Biochemist: The target is a winged helix-turn-helix domain-containing protein from Lachnospiraceae, possibly just one domain of it.

Target sequence: MPVHLASQFFTLLYLFQHLSWVLSQSAIYEAVWKEPGDKCGSAVVNVVSQIRRKIGDEYIETVVGSGYRFAG

Starting antibody Fv, with each chain numbered sequentially: VH: EVKLEESGGGLVQPGGSMKLSCVASGIILGLSLMSWVRQSPEKGLEWVAEIKIGFPTPATHYAASVKGRFTISRDDSKSSVYLQMNNLRPEDTGIYYCTTDYILTPDKKYWGQGTSLTVSS VL: DIVLTQSPASLAVSLGQRATISCRASESIDEDYGALTNWFQQRPGQPPKLLIYAASNLASGVPARFSGSGSGTDFSLNIHPMEEDDTAMYFCQQEYKKTVTFGGGTKLEIK

Computed backbone of the complex, before any changes:
Amino acid sequence: MPVHLASQFFTLLYLFQHLSWVLSQSAIYEAVWKEPGDKCGSAVVNVVSQIRRKIGDEYIETVVGSGYRFAG
Amino acid sequence: EVKLEESGGGLVQPGGSMKLSCVASGIILGLSLMSWVRQSPEKGLEWVAEIKIGFPTPATHYAASVKGRFTISRDDSKSSVYLQMNNLRPEDTGIYYCTTDYILTPDKKYWGQGTSLTVSS
Amino acid sequence: DIVLTQSPASLAVSLGQRATISCRASESIDEDYGALTNWFQQRPGQPPKLLIYAASNLASGVPARFSGSGSGTDFSLNIHPMEEDDTAMYFCQQEYKKTVTFGGGTKLEIK
Repeated sequence: MPVHLASQFFTLLYLFQHLSWVLSQSAIYEAVWKEPGDKCGSAVVNVVSQIRRKIGDEYIETVVGSGYRFAG
Repeated sequence: EVKLEESGGGLVQPGGSMKLSCVASGIILGLSLMSWVRQSPEKGLEWVAEIKIGFPTPATHYAASVKGRFTISRDDSKSSVYLQMNNLRPEDTGIYYCTTDYILTPDKKYWGQGTSLTVSS
Repeated sequence: DIVLTQSPASLAVSLGQRATISCRASESIDEDYGALTNWFQQRPGQPPKLLIYAASNLASGVPARFSGSGSGTDFSLNIHPMEEDDTAMYFCQQEYKKTVTFGGGTKLEIK
């Protein structure tokens, strides 16, 4: 399965595995896409938005200026 | 492959009740956003209800026109989603589709063939 | 409630030409990168079929002549080149938090 198709599931899993940690967009990108984090662009933001649509917005918290955290 | 099969539609009088079922195969329901969408010539496509991926209890949401009258539910052991419809009105008439957005296949939003509901005297 | 206004309501396009369908939301979604606008095709007697998800992503098995774009309140579906099999109804859909809204539809035909 191509990484871009499974990226929602793996992003959700990565955040859950690091419960309570704030993970930067670049850290998430490196962990899920297996590429340098400076190539992230908008990929993580777009994936998180799609995840929130499916699970609700109470599970993933945006920490402005820092990244994302699994809050639920 | 994913397959959604709706059933339970028919003719019902205003004020009556009906329960729709959607049997899903090829997906894990707990990893799917499941929805009911209806279609009529007068209103076009209208989202009705959804049940989200949830831990431990999935969130549910409803269109304002059906809130308090309709209840969406899921039974993972039967791979099924339901829509309990109470106090039915003529404006609830339409084709009801079961739809899914599976987290493992975001490039595919599956729809069933639909089941017809007519609310009329 | 967000209202989606599709235009035009009906469109006739010659084979091989470009068809453009617009979808305007009554309110802006606050996240441009997170715009959750989808496009569906519906042929008579069939359920809707996903063409574009999250504004610009091509759905599986959909020909590359379909494309989507837009942000904020303005979104569009583009079909180029127009083919005979593209005669259908087209709907936009906006997903936002706890609600989903569909556009009124656009009937697309060969001129």

Structural biologist: Every structure and outcome here is a prediction, and none rests on a binding measurement.

Biochemist: What does I53S do in the heavy chain, HC?

Structural biologist: It scores below the starting design. HC Ile53, in CDR-H2, rests against target Lys54 and Ile55 and makes a backbone-to-backbone hydrogen bond with Lys54. Serine only grazes them, and the bond disappears. The larger hydrophobic side chain probably helps hold the backbone in position.

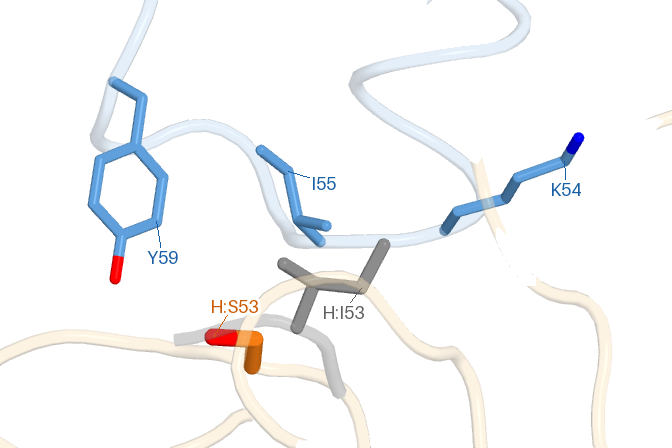
HC I53S beside target Lys54, Ile55 and Tyr59, with the old side chain gray, the new one orange and target residues blue. The close-ups each come from a single predicted structure, whose polar contacts are dashed; a bond that most other predictions lack is treated as absent in the text.

Biochemist: And HC D101N, in CDR-H3?

Structural biologist: The predicted effect is strongly negative. HC Asp101 forms a salt bridge with target Lys54, and with asparagine the complex cannot be modelled reliably. The two side chains are nearly the same size, so the missing charge is the likely cause.

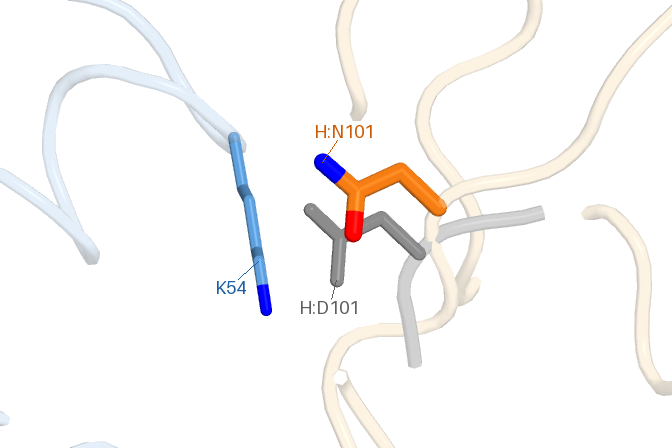
HC D101N with target Lys54.

Biochemist: How about HC F55I together with E95K in the light chain, LC?

Structural biologist: That candidate scores far below the start. HC Phe55 only brushes target Tyr59, while LC Glu95, in CDR-L3, forms a salt bridge with target Arg53. No dependable binding arrangement emerges for the pair. Putting lysine beside arginine could turn attraction into repulsion, though the two changes cannot be separated.

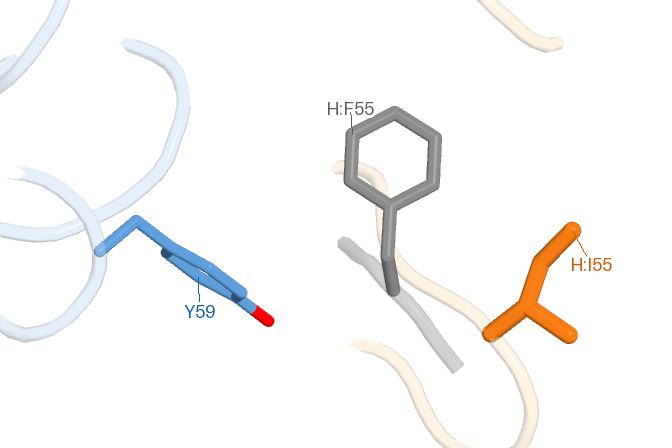
HC F55I near target Tyr59, overlaid on the earlier design's pose.

Biochemist: What comes of HC Y102R with LC L36W/E95L?

Structural biologist: We expect a much weaker binder. Originally, HC Tyr102 skims target Lys54, and LC Leu36 and Glu95 both lie against target Arg53. The candidate's placement is too uncertain to read contacts from. Removing an acid, adding a positive charge near this basic patch and introducing a bulky tryptophan could each contribute.

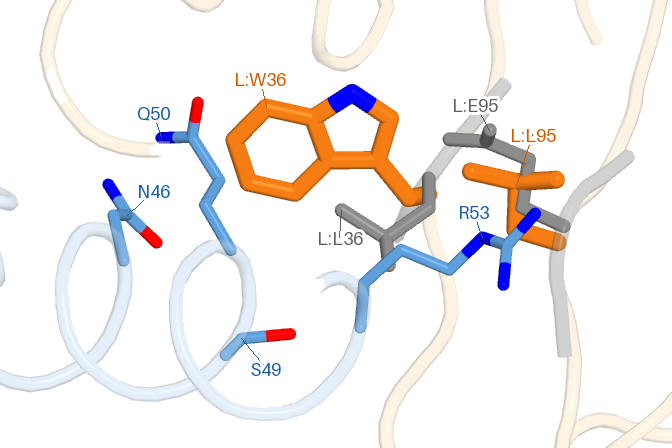
LC L36W/E95L superimposed on the earlier design's pose, with target Asn46, Ser49, Gln50 and Arg53.

Biochemist: How does HC L33Y/D101E fare?

Structural biologist: It scores below the start. HC Leu33, in CDR-H1, lies against target Arg53 and Lys54. Tyrosine keeps the Lys54 contact and hydrogen-bonds to Arg53, while HC Glu101 preserves the salt bridge. However, HC Lys52 moves its hydrogen bond from the backbone of target Arg53 to that of Arg52, and HC Ile103 leaves target Phe9. The larger side chains may disturb the fit around them.

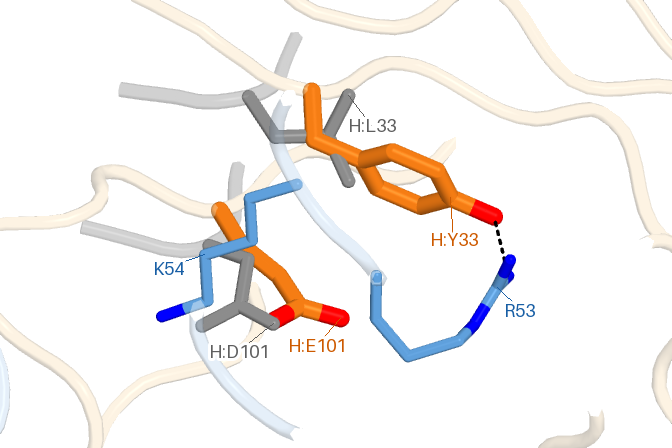
HC L33Y/D101E with target Arg53 and Lys54.

Biochemist: What about HC Y102S?

Structural biologist: The predicted effect is positive, and this becomes the working design. Where tyrosine hardly met target Lys54, HC Ser102 hydrogen-bonds to it through its own backbone, and neighboring HC Ile103 gains contact with target Ile51. Shedding a ring that did little at the interface may let CDR-H3 settle more closely.

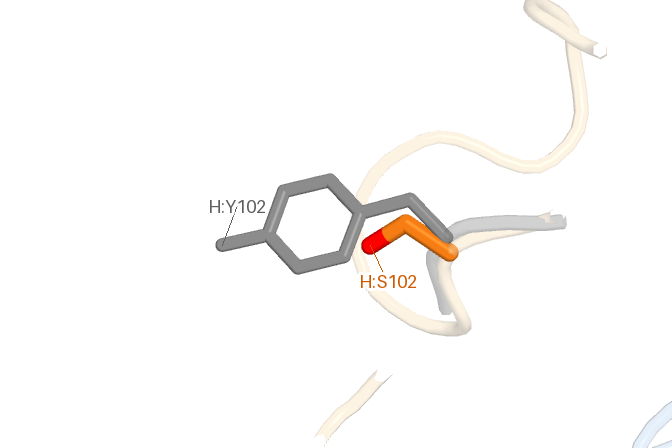
HC Y102S, with no target residue close enough to be drawn.

Biochemist: And adding HC P56R/I103L/K109R?

Structural biologist: This candidate scores above the working design and replaces it. HC Leu103 fits against target Gln8, Ile51 and Lys54 as isoleucine did. HC Arg56 just reaches target Tyr59, where proline had no stable contact. HC Lys109 sat near the similarly charged target Lys54, whereas arginine has no lasting target contact. Elsewhere, HC Leu31 now meets target Phe9 and HC Phe55 settles onto Tyr59. Less repulsion and more hydrophobic contact could both help, but no single change can take the credit.

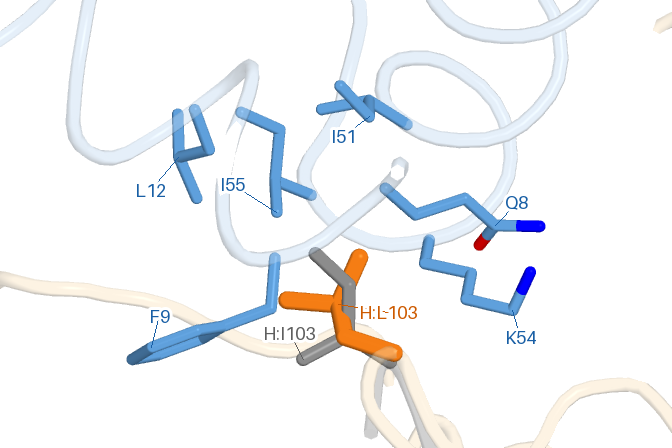
HC I103L among target Gln8, Phe9, Leu12, Ile51, Lys54 and Ile55.

Biochemist: What happens with HC L33N/L104M?

Structural biologist: It is expected to be a far weaker binder. HC Met104 covers target Phe9 as leucine did. HC Asn33 still touches target Lys54 but trades leucine's packing on Arg53 for a hydrogen bond to that residue's backbone. LC Glu95 also loses its salt bridge to Arg53, making a backbone hydrogen bond instead. I suspect the weakened hold on Arg53, though methionine may contribute.

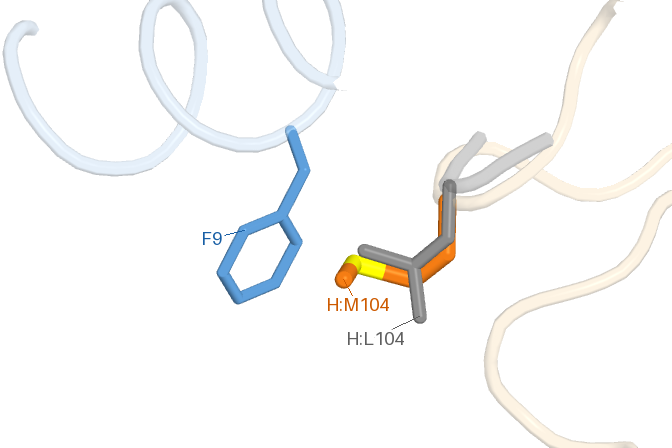
HC L104M against target Phe9.

Biochemist: And HC F55N/L103S?

Structural biologist: The predicted effect is large and negative. HC Phe55 was resting on target Tyr59, and HC Leu103 on target Gln8, Ile51 and Lys54. With smaller polar residues at both sites, the prediction finds no convincing complex, plausibly because two hydrophobic supports vanish together.

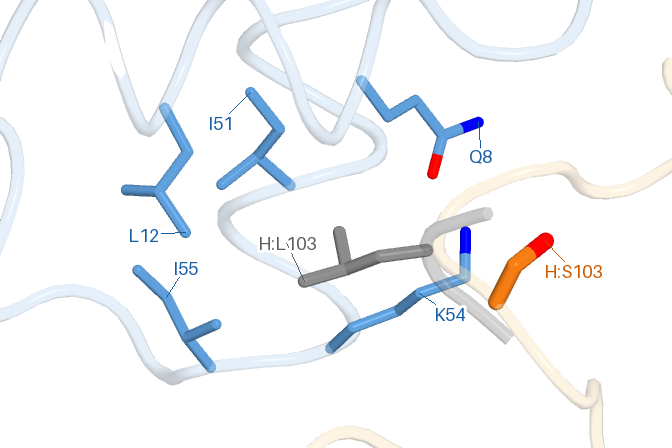
HC L103S laid onto the earlier design's pose, with target Gln8, Leu12, Ile51, Lys54 and Ile55.

Biochemist: Where does HC L31I/F55L land?

Structural biologist: It scores about level with the working design, which stays. HC Ile31 loses leucine's contact with target Phe9, while HC Leu55 keeps the contact with target Tyr59 and adds one with Ile55. These may offset each other, or both may matter little.

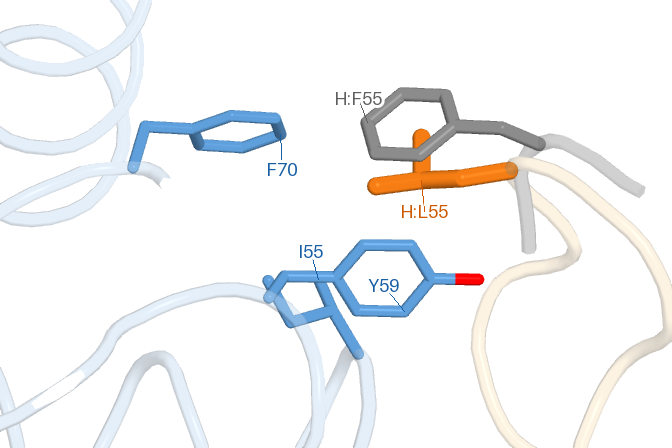
HC F55L with target Ile55, Tyr59 and Phe70.

Biochemist: What does HC S102E/L103G with LC Y33S give?

Structural biologist: A candidate that scores far below the working design. HC Glu102 only grazes target Lys54, much like the serine in the working design. HC Gly103 makes a backbone hydrogen bond to Lys54 but gives up leucine's packing. In CDR-L1, LC Ser33 hydrogen-bonds to target Asn46, which tyrosine merely brushed. The antibody shifts, pulling HC Leu31 off target Phe9 and HC Phe55 off Tyr59. The new hydrogen bonds apparently cannot make up for the lost packing.

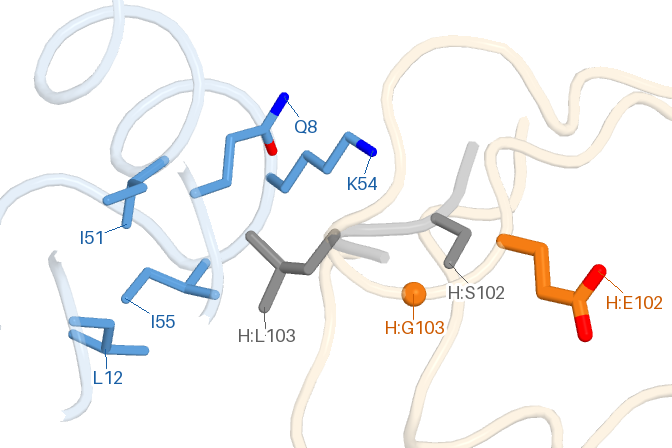
HC S102E/L103G near target Gln8, Leu12, Ile51, Lys54 and Ile55.

Biochemist: How about LC L36Q/K98D?

Structural biologist: It is expected to be a stronger binder and becomes the working design. LC Leu36 has no persistent target contact by this point, and glutamine lightly touches target Gln50. LC Lys98 skimmed target Asp57, whereas aspartate skims Arg53. A more negative CDR-L3 might suit that arginine, but these faint contacts do not really explain the gain. LC Glu95 even loses its packing on Arg53, though the salt bridge survives.

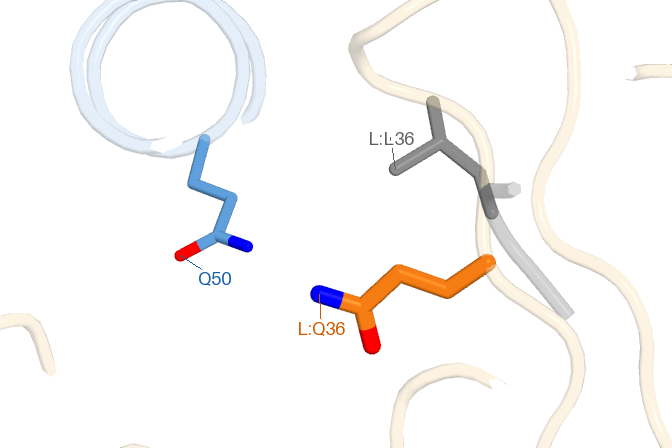
LC L36Q beside target Gln50.

Biochemist: What is the effect of HC K52Q/I53W/L103T?

Structural biologist: Strongly negative, by the prediction. HC Lys52 hydrogen-bonds to the backbone of target Arg53, despite their like charges. Glutamine keeps that bond and adds others to the backbones of target Arg52 and Gly56. HC Trp53 retains its backbone bond to target Lys54 but packs only on Ile55. HC Thr103 touches target Gln8 and Phe9, leaving Ile51 and Lys54. Reduced packing around Lys54 may outweigh the extra bonds, although the three changes cannot be disentangled.

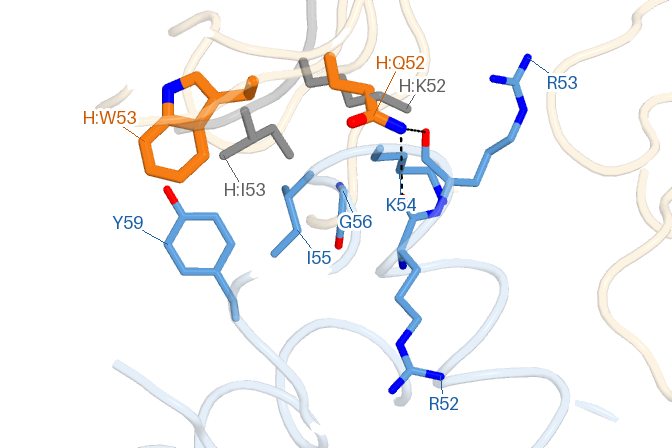
HC K52Q/I53W along target Arg52, Arg53, Lys54, Ile55, Gly56 and Tyr59.

Biochemist: And HC L33E alone?

Structural biologist: It scores below the working design. Glutamate keeps leucine's contact with target Lys54 but loses Arg53 and forms no salt bridge, while the one between LC Glu95 and Arg53 breaks. Leucine seems to support the arginine by resting against it, a contact also missing with tyrosine and asparagine.

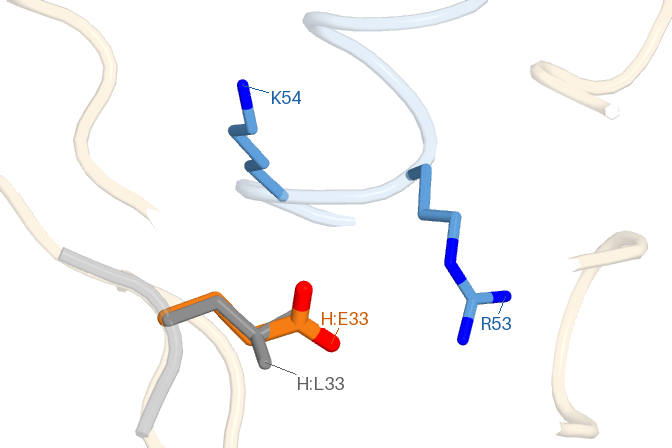
HC L33E with target Arg53 and Lys54.

Biochemist: What about HC G30S/F55L?

Structural biologist: The predicted effect is essentially neutral, so the working design stays. Neither glycine nor serine at HC position 30 keeps contact with the target. HC Leu55 touches target Ile55 and Phe70 as well as Tyr59, with no evident benefit. As before, leucine appears an adequate substitute for phenylalanine.

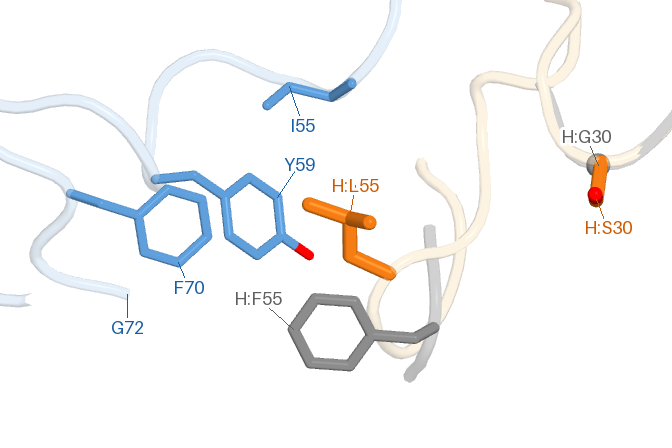
HC G30S/F55L with target Ile55, Tyr59, Phe70 and Gly72.

Biochemist: Which design is best overall?

Structural biologist: The one carrying HC P56R/Y102S/I103L/K109R and LC L36Q/K98D. It scores far above the start, and its interface is predicted with confidence.

Its sequence: VH: EVKLEESGGGLVQPGGSMKLSCVASGIILGLSLMSWVRQSPEKGLEWVAEIKIGFRTPATHYAASVKGRFTISRDDSKSSVYLQMNNLRPEDTGIYYCTTDSLLTPDKRYWGQGTSLTVSS VL: DIVLTQSPASLAVSLGQRATISCRASESIDEDYGAQTNWFQQRPGQPPKLLIYAASNLASGVPARFSGSGSGTDFSLNIHPMEEDDTAMYFCQQEYKDTVTFGGGTKLEIK

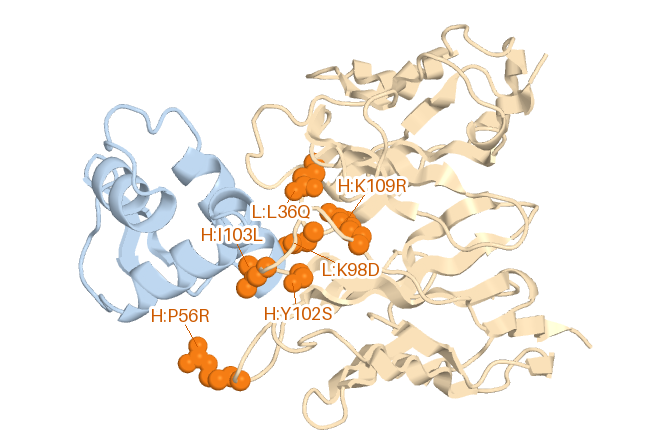
The whole final complex, with the target pale blue, the binder pale orange and side chains that differ from the start as orange spheres.

Biochemist: So what does this target want from a binder?

Structural biologist: The predictions favor a close grip on target Arg53 and Lys54, at the end of a helix. Acidic side chains supply the salt bridges: HC Glu50 and LC Glu95 to Arg53, and HC Asp101 to Lys54. HC Leu33 rests against both target residues, while HC Lys52 and Ile53 hydrogen-bond to their backbone.

Around that core, the models favor hydrophobic side chains: leucine or isoleucine at HC 103 against target Gln8, Ile51 and Lys54, and phenylalanine or leucine at HC 55 against target Tyr59. HC Leu31 and Leu104 cover target Phe9. Serine is favored over tyrosine at HC 102, and LC Gln36 and Asp98 help as a pair.

The predictions argue against neutralizing HC Asp101, putting serine at HC 53 or placing an acid at HC 33. Candidates that replace LC Glu95 or shrink HC 103 also fare poorly, though always alongside other changes. Extra hydrogen bonds appear a poor trade for snug packing around the two basic residues.